Engineer: What is the target, and where is its site?

Analyst: It is an HTH hxlR-type domain-containing protein from Eubacteriales. The site spans helices, strands and a loop between those strands.

Engineer: The target sequence is: MEQTELEEFIESIRSSDISGECSVKRALDVVGGKWKLNILTLIVQLDTVRFNEMKRRLYGITNTMLTNSLKELEADKLIKRTQYNEMPLRVEYSLTEKGKSILPVLLELSKWWKQYTTDI

The starting antibody Fv is: VH: QVQLVQSGAEVKKPGASVKVSCKASGYIFTDYLINWVRQAPRQGLEWMGMIDADTGEARYAQKFKDRVTMTRDTSTSTVYMELSSLRSEDTAVYYCARFPVVDELIPEDYWGQGTLVTVSS VL: DIVMTQTPLSLSVTPGQPASISCRSSESLKYTFGYTYLYWYLHKPGQPPQLLIYLVSNRYSGVPDRFSGSGSGTDFTLKISRVEAEDVGVYYCMQMYQIPPTFGGGTKVEIK

The two are predicted to dock like this:
Amino acid sequence: MEQTELEEFIESIRSSDISGECSVKRALDVVGGKWKLNILTLIVQLDTVRFNEMKRRLYGITNTMLTNSLKELEADKLIKRTQYNEMPLRVEYSLTEKGKSILPVLLELSKWWKQYTTDI
Amino acid sequence: QVQLVQSGAEVKKPGASVKVSCKASGYIFTDYLINWVRQAPRQGLEWMGMIDADTGEARYAQKFKDRVTMTRDTSTSTVYMELSSLRSEDTAVYYCARFPVVDELIPEDYWGQGTLVTVSS
Amino acid sequence: DIVMTQTPLSLSVTPGQPASISCRSSESLKYTFGYTYLYWYLHKPGQPPQLLIYLVSNRYSGVPDRFSGSGSGTDFTLKISRVEAEDVGVYYCMQMYQIPPTFGGGTKVEIK
Repeated sequence: MEQTELEEFIESIRSSDISGECSVKRALDVVGGKWKLNILTLIVQLDTVRFNEMKRRLYGITNTMLTNSLKELEADKLIKRTQYNEMPLRVEYSLTEKGKSILPVLLELSKWWKQYTTDI
Repeated sequence: QVQLVQSGAEVKKPGASVKVSCKASGYIFTDYLINWVRQAPRQGLEWMGMIDADTGEARYAQKFKDRVTMTRDTSTSTVYMELSSLRSEDTAVYYCARFPVVDELIPEDYWGQGTLVTVSS
Repeated sequence: DIVMTQTPLSLSVTPGQPASISCRSSESLKYTFGYTYLYWYLHKPGQPPQLLIYLVSNRYSGVPDRFSGSGSGTDFTLKISRVEAEDVGVYYCMQMYQIPPTFGGGTKVEIK
């Protein structure tokens, strides 16, 4: 399975149109950019988080960049925005199950990077 | 563009019910509460209640809680406010609104165009 | 319920002159170490209410800088530095600190 799956993946790359999209490139577009991974990892740390807390912790992010990044992450169904039925009005952001499912992928990227930084 | 578009004016007799619709567009409908506010002639603004578009759970002002029902339909992105046992003092313009959330430092305030409900014998 | 009391009930203002509207809440609108949940709306004839000021003193997007809000605790003020014809309408303060949110009784602003 693991060897056959890798061979199939390599073959899919070899047969791909260079100008076309592949699944890895599309995945990186979803979590890429300056702030999205930082936002996702912050939500992992805090479980649920409010906008102003994210603004305080993500040094240098502007209101516009944070708003746009959150809208894009929500549109990709990686996070959920919850407005509570109370006053004062309160909103929190959390990971969806899809958002949580990226964590094993990030672990594999981390392992790959650590492998080369600890080798000769 | 965020828009809240309400159903048209209605004329009702005392004792009847009215159901006003509010169709939302331009945003993720289930992300926000929708509030209902009315204004009777020569009176101020009065909050009636709010509904969570995601869960359908509503909170009502005590004055209306026995007569008002708020519902939503996520497939049409529409909220409904039904007021029963109408009286002449229920003659008013009824608004749906999405109130600003200050935790998001770019607060947004949107109101429907209003629906005139006239209760007369 | 939090009672919001506005004064005056009406103002008749010469164009270009200032106007000042007072709003008092029956309870503090501030969480400890948090925001003060006081808002100002303008309701013009034939239009839905428009947000002018949020959280006491912040101008909403598109609101001219001749509008300013101030206050703390239970006492709040909306000022219009130079009233223009387009400013005619009824001004409301509103609290969103607790359910039910409540409005002041309104202040009608007219041009002389």

Analyst: Numbering runs sequentially along each chain. All structures and outcomes here are computed predictions about the interface, not measurements.

Engineer: The first candidate is VH D52Y/VL I99F. VH D52 grazes target Q83 and N85, while VL I99 rests against target E86 and M87. Is it worth pursuing for binding?

Analyst: No, it is predicted to bind far worse. No reliable pose emerges. The added bulk may crowd the site, but neither substitution can be blamed individually.

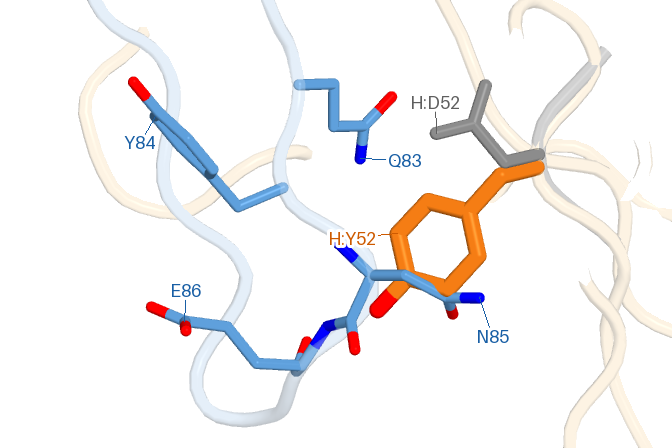
VH D52Y overlaid on the earlier pose near target Q83 and N85, with the old side chain gray, the new one orange and target residues blue. Dashes in these pictures mark polar contacts in a single prediction; the text counts only contacts that most of the models share.

Engineer: VH Y32 lies against target R81. Is VH Y32F bad news for binding?

Analyst: No, the prediction is neutral, so the start remains the running best. Phenylalanine keeps that contact, suggesting the hydroxyl adds little.

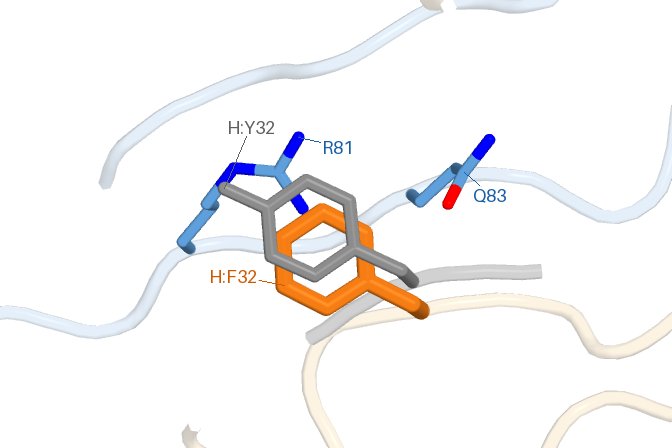
VH Y32F beside target R81 and Q83.

Engineer: VH F99 brushes target M87 and L89. VH E104 forms a salt bridge with target R81 and a hydrogen bond with Y93. What does VH F99Y/E104Y do to affinity?

Analyst: It sharply lowers predicted affinity, leaving the pose uncertain. Losing the charge pair is a plausible cause, though the two substitutions aren't separated.

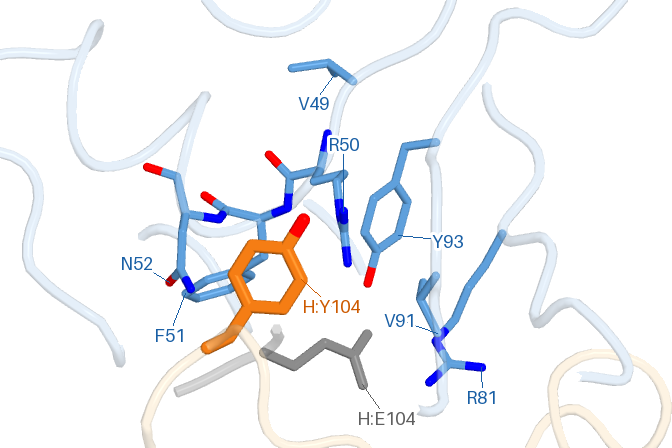
VH E104Y overlaid on the earlier pose near target F51, R81 and Y93.

Engineer: VH D52 only skims target Q83 and N85, and VH L105 sits against target F51 and N63. True or false: VH D52N/L105V strengthens binding.

Analyst: True, predicted binding improves, making this the running best. VH N52 hydrogen-bonds to target N85 and the Q83 backbone, and valine keeps leucine's contacts, though VH R59 stops packing against target N85. The amide's ability to donate hydrogen bonds could help, as could the smaller side chain at VH 105.

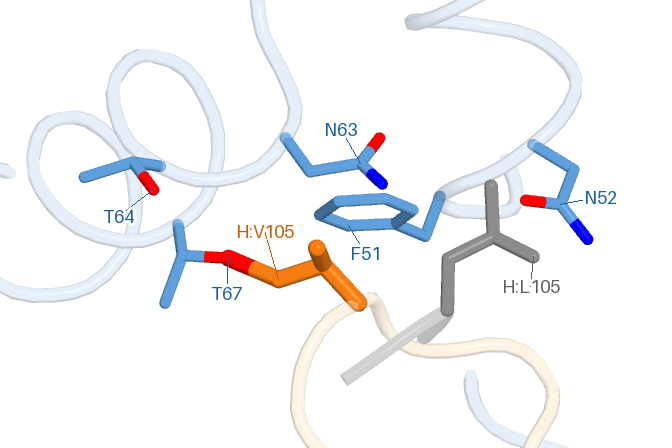
VH L105V beside target F51 and N63.

Engineer: VH L33 lies against target Q83 and N85, its backbone hydrogen-bonding to Q83. VL M96 contacts target M87. Should I expect VH L33Q/VL M96Y to leave binding intact, or change it?

Analyst: Expect a large change for the worse. Without a trustworthy pose, contacts can't explain it, though either substitution might disturb a snug nonpolar fit.

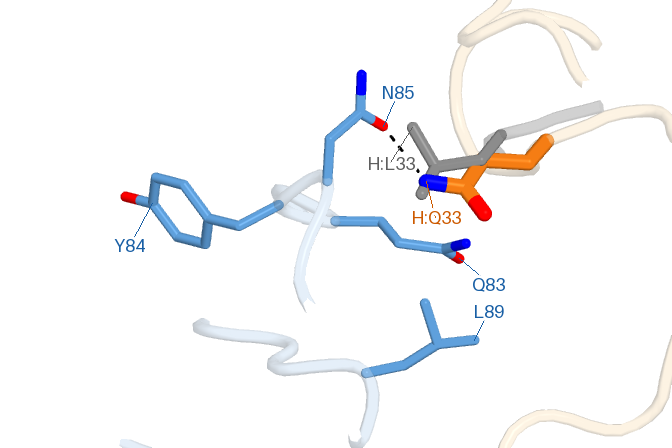
VH L33Q beside target Q83, Y84 and N85.

Engineer: VH V105 meets target F51 and N63. With VH V105G, would the binder hold on more firmly?

Analyst: Yes, more firmly in the prediction, and this becomes the running best. Glycine hardly reaches either residue. Perhaps removing the branched side chain relieves crowding or lets CDR-H3 settle more comfortably.

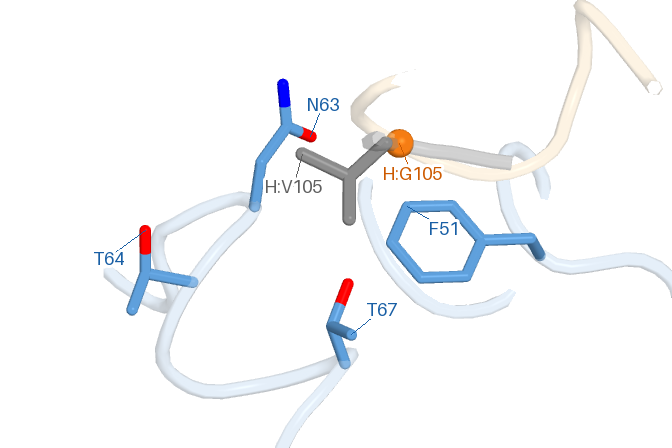
VH V105G beside target F51, N63 and T67.

Engineer: VH D31 sits near the like-charged target E74 and meets target R81 through packing and its own backbone hydrogen bond. VL Y97 grazes target M87 and P88. Is VH D31S/VL Y97L worth pursuing?

Analyst: Yes, it is predicted to bind better, and both substitutions carry forward. Serine keeps the R81 contacts and hydrogen-bonds to target E74, while leucine settles against target P88. Relieved repulsion and better packing may both contribute.

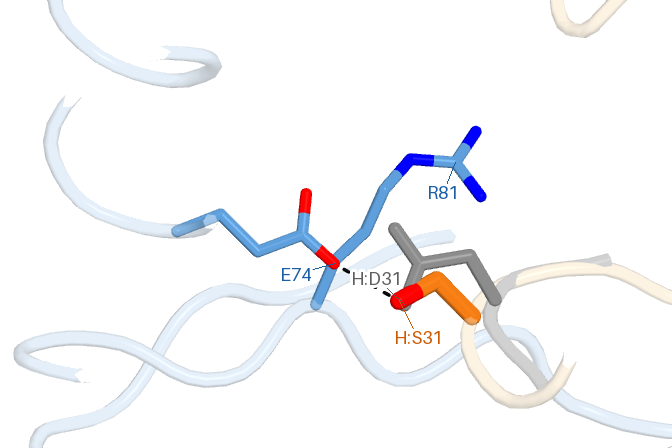
VH D31S beside target E74 and R81.

Engineer: VH S31 now bonds to target E74 and R81, and VL Y37 leans on target P88. Is VH S31K/VL Y37F bad news?

Analyst: Yes, modelled binding suffers badly. Lysine forms a salt bridge with target E74, phenylalanine keeps the P88 contact, and VH D103 gains contacts with target V91. But VH I28 loses target E74, VH N52 its bond to target N85, and VH D54 its bridge to target K80. Those losses may outweigh the gains.

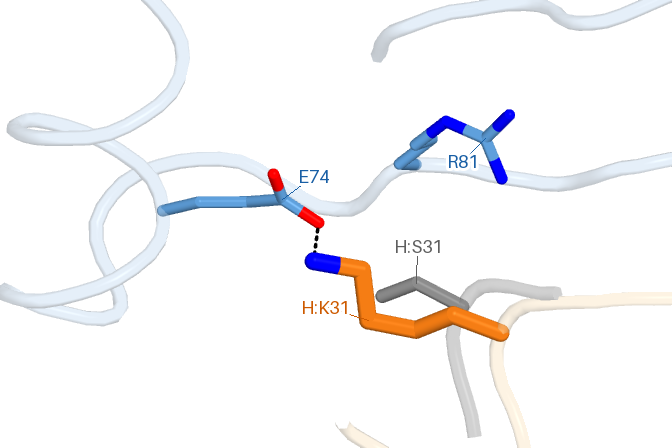
VH S31K beside target E74 and R81.

Engineer: VH I106 touches target T67. What does VH I106V do to affinity?

Analyst: Nothing meaningful; predicted affinity holds steady, and the running best keeps isoleucine. Valine has no consistent target contact, so that packing probably matters little.

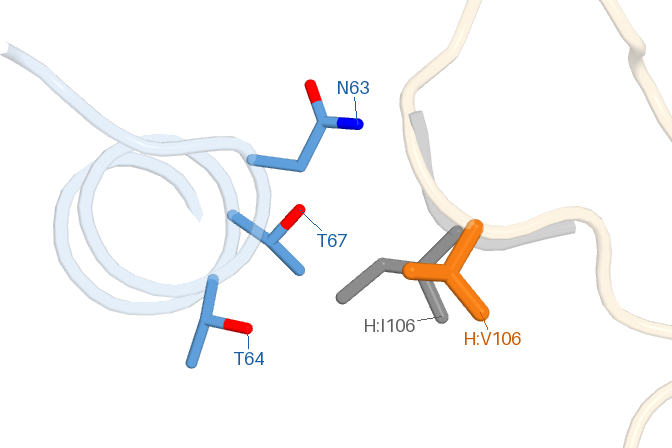
VH I106V near target N63, T64 and T67.

Engineer: VH F99 lightly touches target M87 and L89. VH E104 bonds to target R81 and Y93, and now also rests against F51 and V91. True or false: VH F99Y/E104K strengthens binding.

Analyst: False; computed binding is far weaker, with no dependable pose. Lysine may repel target R81, although VH F99Y could also be responsible.

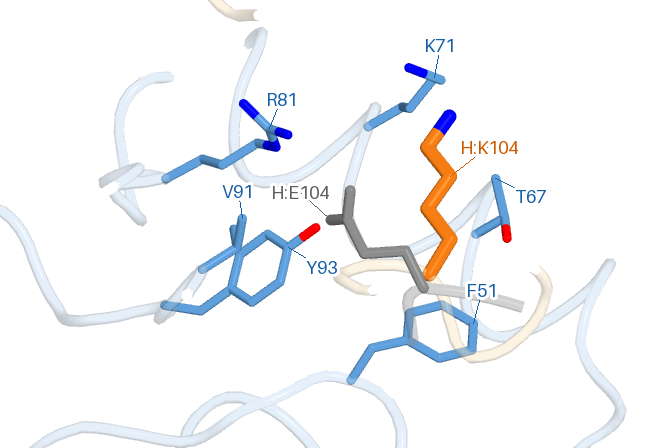
VH E104K near target F51, R81, V91 and Y93.

Engineer: VH E104F alone replaces that same partner of target R81 and Y93. Should I expect binding to stay intact?

Analyst: No, expect it to worsen. Phenylalanine merely brushes target F51, while VH D103 gains contacts with target R50 and N52. This isolates the position and suggests that a ring cannot replace glutamate's salt bridge and hydrogen bond.

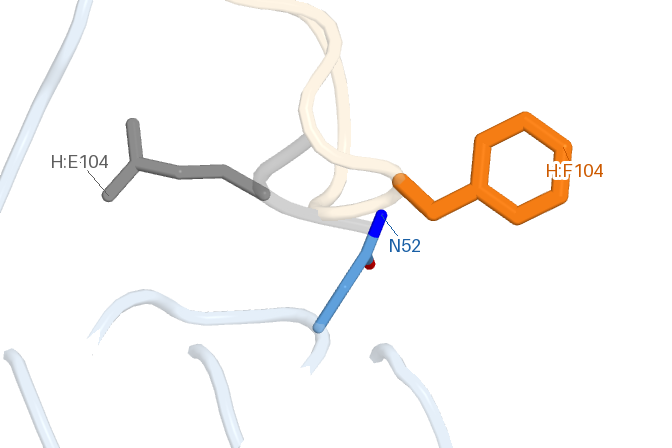
VH E104F near target N52, with the earlier binder overlaid on the new pose.

Engineer: VH D103 forms a salt bridge with target R50, and VL Y37 contacts target P88. Would VH D103G/VL Y37R give a firmer hold?

Analyst: No, the predicted hold is much weaker. Glycine loses the bridge and only skims target F51 and N52. Arginine still meets target P88, but VH E104 stops packing against target F51. Removing an acid and adding a base probably both suit this arginine-bearing site poorly.

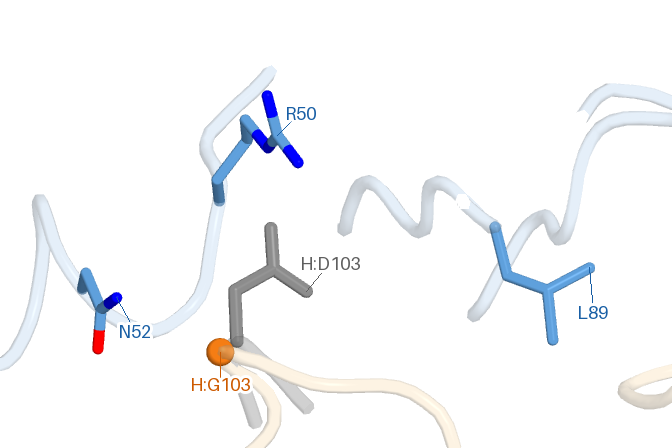
VH D103G near target R50, N52 and L89.

Engineer: VH N52 hydrogen-bonds to target N85 and the Q83 backbone. Is VH N52S worth pursuing?

Analyst: Not for binding, which is predicted to be essentially unchanged, so asparagine stays. Serine just grazes target N85, and VL L97 loses its packing against target P88. Asparagine's bonds therefore look dispensable; being small and uncharged may matter more.

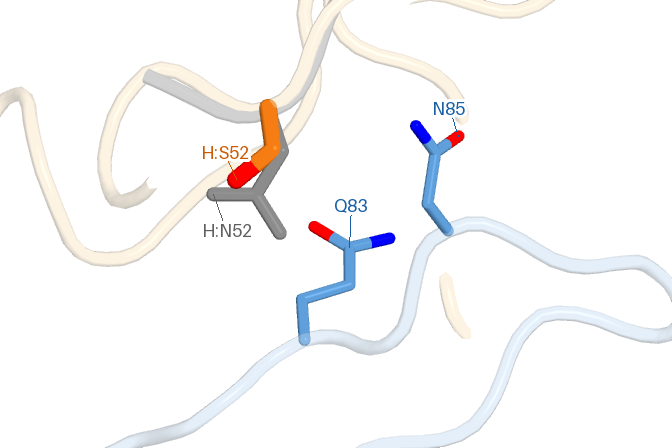
VH N52S beside target Q83 and N85.

Engineer: VH I28 touches target E74. VH L33 lies along target Q83, Y84 and N85, with its backbone bonded to Q83. Is VH I28N/L33Y bad news?

Analyst: Yes, predicted binding drops steeply. VH N28 adds a hydrogen bond to target E74. Tyrosine keeps the packing and bonds to the target N85 backbone, but the Q83 bond disappears. VH N52 loses its hydrogen bonds, and VH E57 engages target N85 differently. The larger ring may displace its neighbours, though its effect isn't isolated.

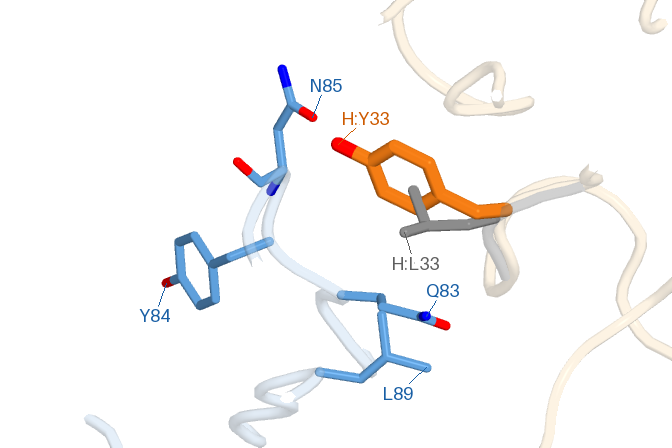
VH L33Y beside target Q83, Y84 and N85.

Engineer: VH E108 forms a salt bridge with target K71, and VL L97 rests on target P88. What does VH E108W/VL L97V do to affinity?

Analyst: It greatly lowers computed affinity, and no convincing pose results. Tryptophan cannot keep the charge pair and valine has less reach, so either might contribute.

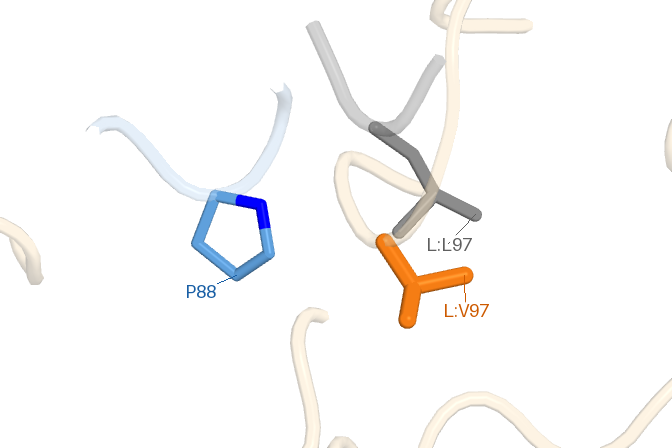
VL L97V beside target P88.

Engineer: Which design is best overall?

Analyst: The one carrying VH D31S/D52N/L105G and VL Y97L, predicted to bind far better than the start, with a confidently modelled interface. Its sequence is: VH: QVQLVQSGAEVKKPGASVKVSCKASGYIFTSYLINWVRQAPRQGLEWMGMINADTGEARYAQKFKDRVTMTRDTSTSTVYMELSSLRSEDTAVYYCARFPVVDEGIPEDYWGQGTLVTVSS VL: DIVMTQTPLSLSVTPGQPASISCRSSESLKYTFGYTYLYWYLHKPGQPPQLLIYLVSNRYSGVPDRFSGSGSGTDFTLKISRVEAEDVGVYYCMQMLQIPPTFGGGTKVEIK

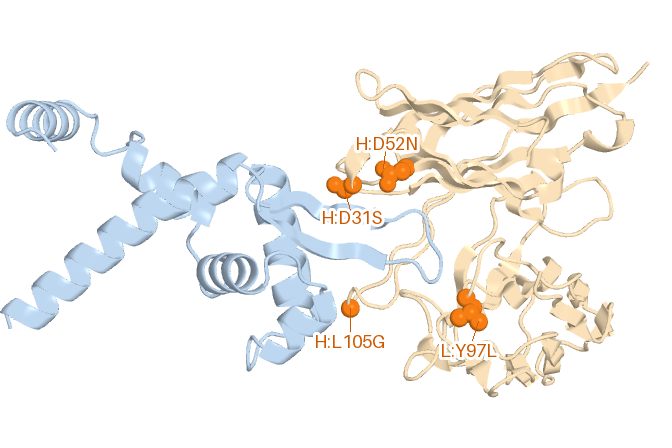
The whole final complex, with the target pale blue, the binder pale orange and side chains that differ from the start as orange spheres.

Engineer: What does this target want from a binder?

Analyst: The predictions favor acids facing its basic residues. VH E104 against target R81 has the clearest support. VH D103, D54 and E108 pair with target R50, K80 and K71 respectively, though none is changed alone.

They also favor nonpolar packing along the target's strands and loop: VH L33 against Q83 to N85, VH V101 against L89 and V91, and VL Y37, M96, L97 and I99 around M87 and P88. Glycine is preferred at VH 105, and small neutral polar residues appear to suit VH 31 and 52. VH 32 and 106 tolerate conservative trimming.

The predictions argue against replacing the bridging acids and, on evidence from paired substitutions only, against tyrosine at VH 33, 52 or 99 or VL 96, and positive charge at VH 31 or VL 37. A new contact is a poor trade if it unsettles the surrounding ones.